# Interface substitutions in an antibody Fv directed at a YCII-related protein

The target is a YCII-related domain-containing protein from Chloroflexota: MGSFSEVPLPDFIYLIHPLREGFFENPTEEENTAMEEHFQYLKTGMHTGQVVLAGPCLDDTFGLVVFQAQDETSAHAFMMEDPSIQKNVMMAELHPFRISLLGTR

The starting binder is an antibody Fv: VH: EVQLVESGGGLVQPGGSLRLSCAASGFKLGNFLIHWVRQAPGKGLEWVAYILAMFEIIDYADSVKGRFTISADTSKNTAYLQMNSLRAEDTAVYYCARLPRRRKKKKKKRKDYWGQGTLVTVSS VL: DIQMTQSPSSLSASVGDRVTITCRASQDIEDDLAWYQQKPGKAPKLLIYSADNLASGVPSRFSGSGSGTDFTLTISSLQPEDFATYYCQQREYVYATFGQGTKVEIK

Modelled complex:
């Protein structure tokens, strides 16, 4: 139960964008499958408490994942395990973050 | 060829229920925003609901909240509109549609896909 | 929710006339405005997207303009097949709010 379990994990975000220009109009079957796996990956992260929130911009600008990790190395590993990124469907960018405000829905 | 085909319309009494189906072909339905839009006789188009099934994103017009439920079965490539507590004012042709979303890049031509519509009549 | 208001509600015109229909959004929707044509018994057909872009297969006599809250659909020379009801629709927000429609009738 040591003192490290009492310190909140750092926050991070990653943003995702399609690699292929035609993705939103006509996704391939492989792309569709990767995005289904991506959603399940994030749902699992939500259930374990690692993912704080996630969702797509409905104007197709980007997808967002807000999550916690021990450090930037482990945050990067978490991002790179996302099936949408592993399968080269989405490109991603990782940023250190701080949740200053969190509302209720 | 992208197609949407509605079914399940009919005559129902006030307070009754009806389930509409929207069968999609030529694309994977769960990856796109699927809308229900209705049109009462002699009236304009009214948005009813949308679903983006892959991400479990759903919303409803205020006029149907609590009475209608939109859903999808991705294994059947079909969206549904469960309509409960039907009222005379719900009488309309119901369309399902795949409507384009806003995009910053505007150079590509955009296409809507609409079904033919299915008539729901709520009458005693 | 965004309200979309069309003017006029109906109009009468002759073949060859220039027809102008307006649509006002209750909030700034940038250029996320679509125009539809609907004939009796048919599904709506997309004419214009992003305020001023012609959809595939739409004749060049149709044009759209505007941004922010005020938008216009113009038919430069009305043809017999253009007698229909026209709807604007905002797409800035995912709920697909439509205007009440403008019926274009033969004079």

Binder residues carry the prefix H: (heavy chain) or L: (light chain), while target residues have none. Numbering is sequential along each chain.

The site combines a nonpolar patch, formed by helical M35 and F39, strand residue P56 and loop residue L58, with the acidic side chains of E21, E25, E36, D59 and D60. CDR-H2 covers the patch and nearby K43, CDR-H1 lies against P27 and N32, and the highly basic CDR-H3 faces E21, E25 and D60. All structures and binding outcomes here are in silico predictions, not measurements.

## H:F55->L + H:I57->T

This candidate is predicted to weaken binding greatly. In the starting design, H:F55 rests against F39 and P56, and H:I57 against P56 and L58. The variant cannot be placed reliably. Smaller side chains, one of them polar, probably cover the patch less well, although their effects cannot be separated. The starting design remains the current lead.

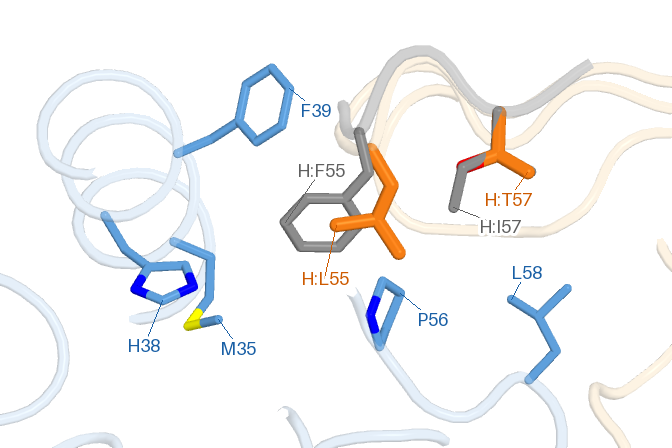
H:F55->L + H:I57->T laid onto the earlier pose near M35, H38, F39, P56 and L58, with old side chains gray, new ones orange and target residues blue. The close-ups each come from a single predicted structure, whose polar contacts are dashed; the description keeps to bonds found in a majority of the models.

## H:F32->H

The histidine variant outperforms the start in silico and becomes the current lead. Phenylalanine packs against E25 and P27, whereas histidine only grazes these residues and F24. A more polar ring may suit the neighborhood of the E25 carboxylate, but the lighter contacts do not themselves explain the gain.

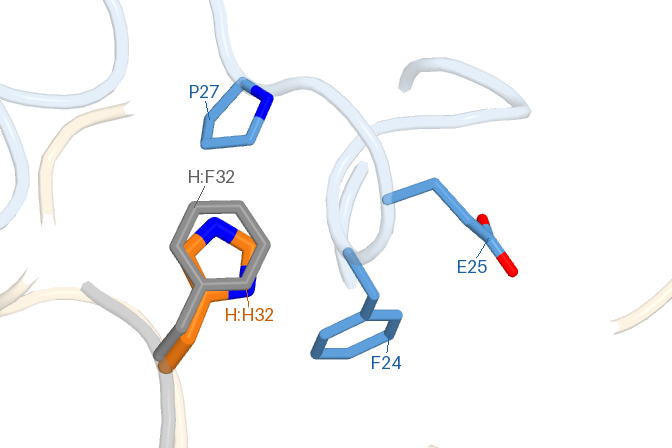
H:F32->H beside F24, E25 and P27.

## H:K28->Y + H:K108->R

Together these substitutions are expected to enhance affinity, and both are carried forward. H:Y28 keeps the lysine's contact with N32 and also reaches E36, to which it hydrogen bonds. H:R108 stays against E21 and adds a salt bridge through its guanidinium group. Either new interaction could account for the improvement.

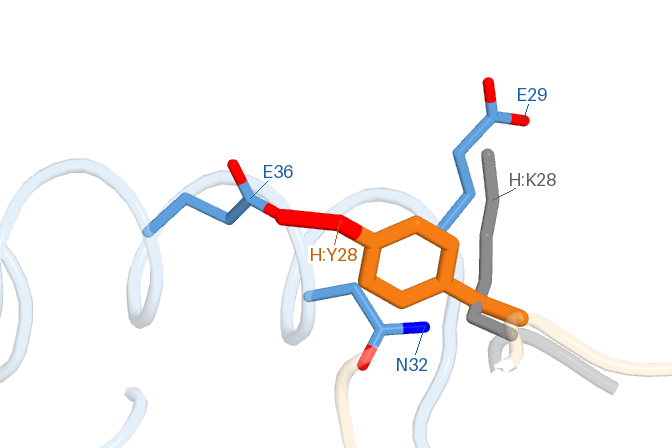
H:K28->Y with E29, N32 and E36.

## H:K104->R

This substitution is predicted to be tolerated, without benefit, and is not kept. Lysine brushes D59, and arginine brushes both D59 and D60. Meanwhile H:R108 loses its packing and salt bridge with E21, which suggests that this pairing is not essential.

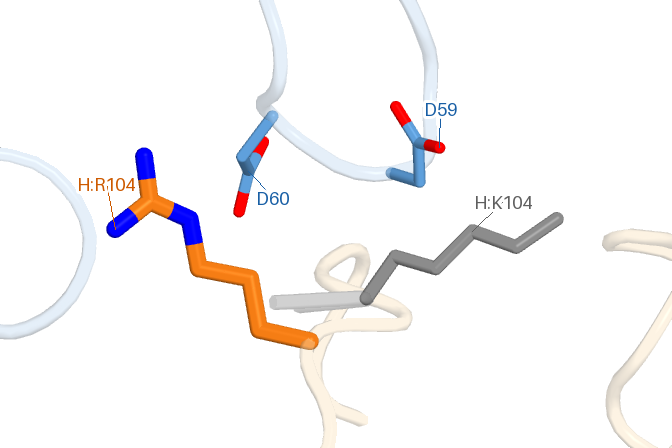
H:K104->R near D59 and D60.

## H:M54->Y

The calculation strongly disfavors this candidate. H:M54 lies against M35 and E36, and with tyrosine no dependable binding mode emerges. Since nothing else changes, the loss belongs to this position. A flexible methionine plausibly fits the helix surface where a rigid, bulky ring cannot.

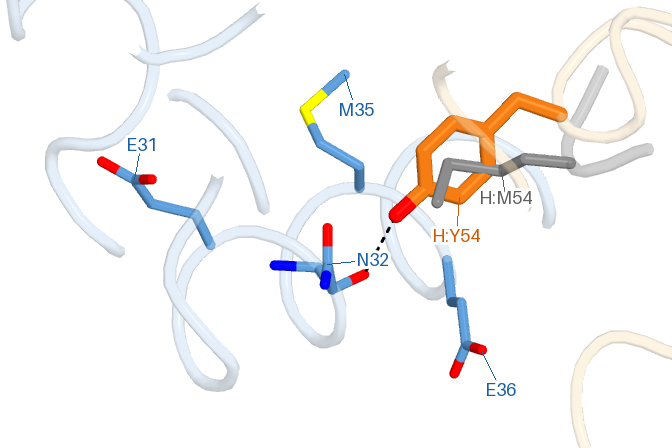
H:M54->Y alongside E31, N32, M35 and E36.

## H:Y28->T + H:R98->N

This pair is predicted to be severely damaging. In the current lead, H:Y28 contacts N32 and hydrogen bonds to E36, while H:R98 hydrogen bonds to the E25 backbone. Both replacements may be too short to reach these partners, but the variant's placement is too uncertain to confirm this.

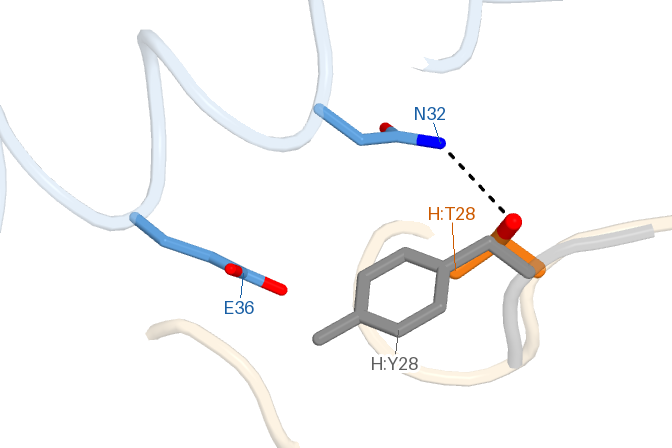
H:Y28->T with N32 and E36.

## H:L52->Y + L:E92->T

Predicted to strengthen binding, this candidate becomes the current lead with both substitutions. H:L52 scarcely reaches L58, whereas the larger tyrosine packs against it. Neither L:E92 nor L:T92 makes a lasting target contact, and H:R108 no longer packs against E21. Better coverage of nonpolar L58 is the likelier explanation, although removing a negative charge from the binder could also help at an acidic site.

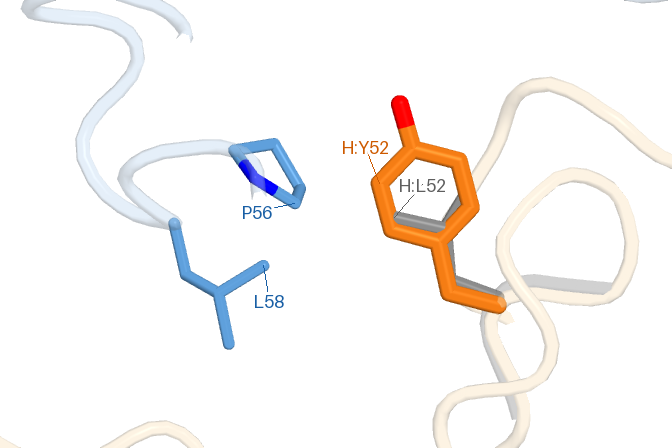
H:L52->Y next to P56 and L58.

## H:N31->S + H:R103->K

The calculation rates this candidate about level with the current lead, which stands. H:N31 rests on P27 and hydrogen bonds to N32, but serine only skims them, and H:M54 also loses contact with N32. Conversely, H:K103 forms a salt bridge with E25, where arginine merely grazes D59. These changes may offset one another, or each may matter little.

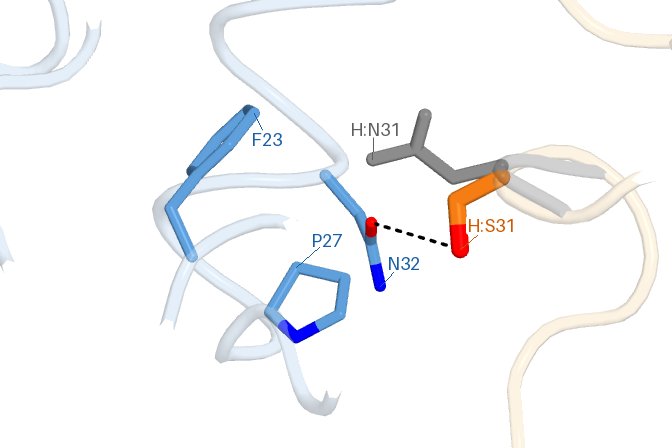
H:N31->S near F23, P27 and N32.

## H:R102->Q + H:R108->Y

Expected affinity is essentially unchanged, and neither substitution is adopted. Glutamine preserves the packing of H:R102 against D59. H:R108, by now only glancing off E25, gives way to a tyrosine that lies against E21, and H:R110 gains a salt bridge with E25. The loop can apparently spare these charges, perhaps because another basic residue steps in.

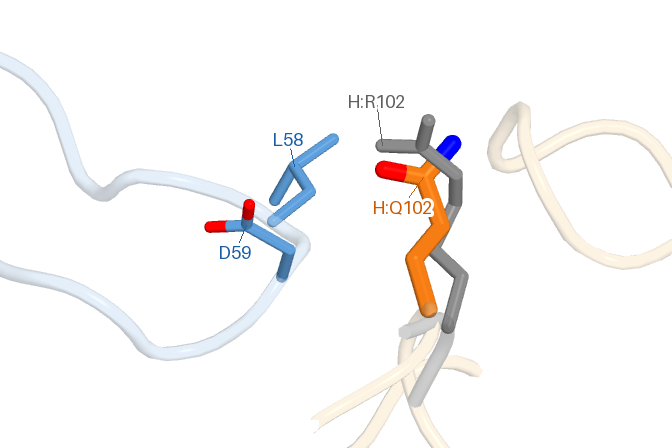
H:R102->Q beside L58 and D59.

## H:Y50->N + H:E56->L

This candidate underperforms in silico by a wide margin. In the current lead, H:Y50 lightly touches L58, while H:E56 leans on F39 and forms a salt bridge with K43. No credible complex is obtained for the variant. Leucine cannot pair with K43, a plausible cost, but losing the tyrosine might also disturb the shape of CDR-H2.

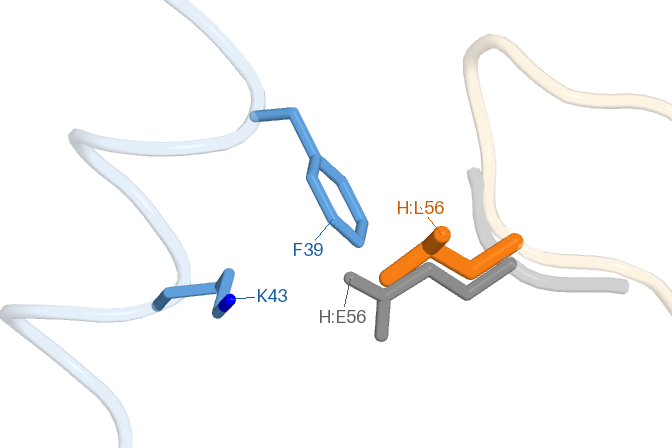
H:E56->L with F39 and K43.

## H:R98->G + H:K107->S

These substitutions are expected to reduce affinity and are discarded. H:R98 hydrogen bonds to the E25 backbone, and H:K107 packs against E21 in a salt bridge, whereas neither replacement holds a stable contact. Losing either long basic side chain could loosen the hold on this acidic edge.

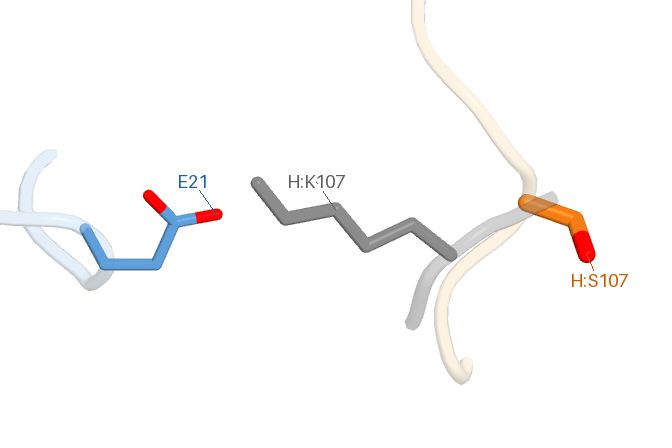
H:K107->S near E21.

## H:E56->W + H:R101->N

Binding is predicted to weaken sharply. The pair removes the salt bridges from H:E56 to K43 and from H:R101 to D60, and the variant has no well-defined position on the target. Lost charge pairing is a likely cause, and tryptophan may also crowd F39, but the individual contributions are unresolved.

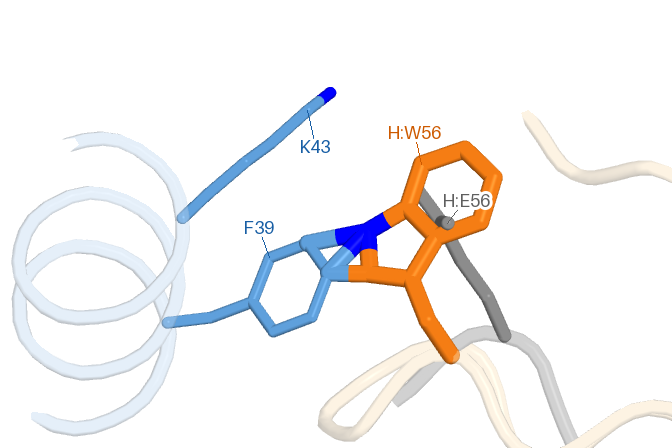
H:E56->W beside F39 and K43.

## H:N31->S + H:L33->I

This combination is predicted to be tolerated, leaving the current lead in place. Serine again gives up the N32 hydrogen bond and close packing with P27, and H:M54 again loses N32. H:I33 just reaches L58, whereas leucine has no persistent contact. A second neutral result with serine suggests that the H:N31 hydrogen bond contributes little.

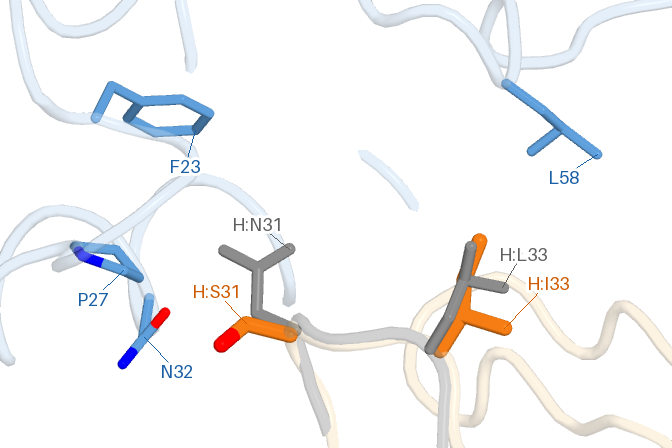
H:N31->S + H:L33->I with F23, P27, N32 and L58.

## H:M54->K + H:R102->H

This candidate is heavily disfavored by the calculation. In the current lead, H:M54 nestles among N32, M35 and E36, and H:R102 contacts D59. The variant yields no trustworthy pose. Because glutamine is tolerated at H:102 in another pair, suspicion falls on the charged lysine beside nonpolar M35, though histidine may contribute.

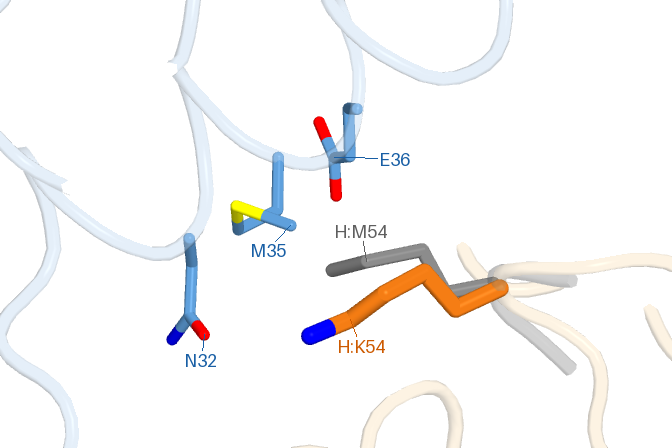
H:M54->K near N32, M35 and E36.

## H:M54->V + H:K104->R

A large reduction in affinity is expected, so the current lead is retained. Valine keeps methionine's contact with E36 but loses N32 and M35, and H:N31 no longer packs against P27. H:R104 brushes D59 and T61, where lysine makes no consistent contact. As H:K104->R alone is neutral in an earlier lead, the short, branched valine is probably responsible.

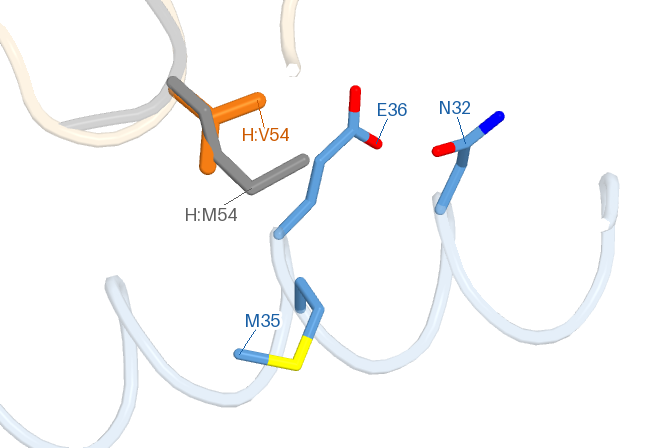
H:M54->V with N32, M35 and E36.

## The resulting design and the target's preferences

The best design overall is: VH: EVQLVESGGGLVQPGGSLRLSCAASGFYLGNHLIHWVRQAPGKGLEWVAYIYAMFEIIDYADSVKGRFTISADTSKNTAYLQMNSLRAEDTAVYYCARLPRRRKKKKRKRKDYWGQGTLVTVSS VL: DIQMTQSPSSLSASVGDRVTITCRASQDIEDDLAWYQQKPGKAPKLLIYSADNLASGVPSRFSGSGSGTDFTLTISSLQPEDFATYYCQQRTYVYATFGQGTKVEIK

It carries H:K28->Y + H:F32->H + H:L52->Y + H:K108->R + L:E92->T. It far outperforms the start in silico, and its interface is predicted with confidence.

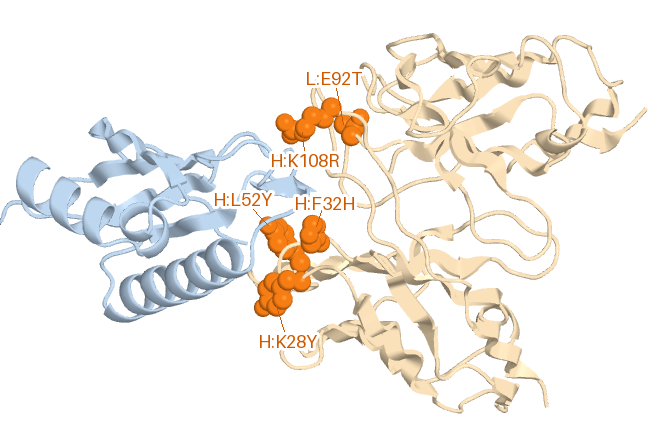
The final complex, with the target pale blue, the binder pale orange and side chains that differ from the start as orange spheres.

The predictions favor a closely fitted, largely nonpolar CDR-H2: flexible methionine at H:54 against M35, phenylalanine at H:55 and isoleucine at H:57 over F39 and P56, and tyrosine at H:52 joining L:V94 on L58. Around it they favor histidine over phenylalanine at H:32, hydrogen bonds from H:Y28 to E36 and from H:R98 to the E25 backbone, and complementary charges pairing H:E56 with K43, H:R101 with D60 and H:K107 with E21. Of these preferences, only those at H:32 and H:54 are isolated by single substitutions.

Positions H:31, H:33, H:102 to H:104 and H:108 appear more permissive. The calculations argue against aromatic, charged or short branched replacements for H:M54, and against paired changes that shrink H:F55 and H:I57 or remove the charged side chains at H:56, H:98, H:101 or H:107.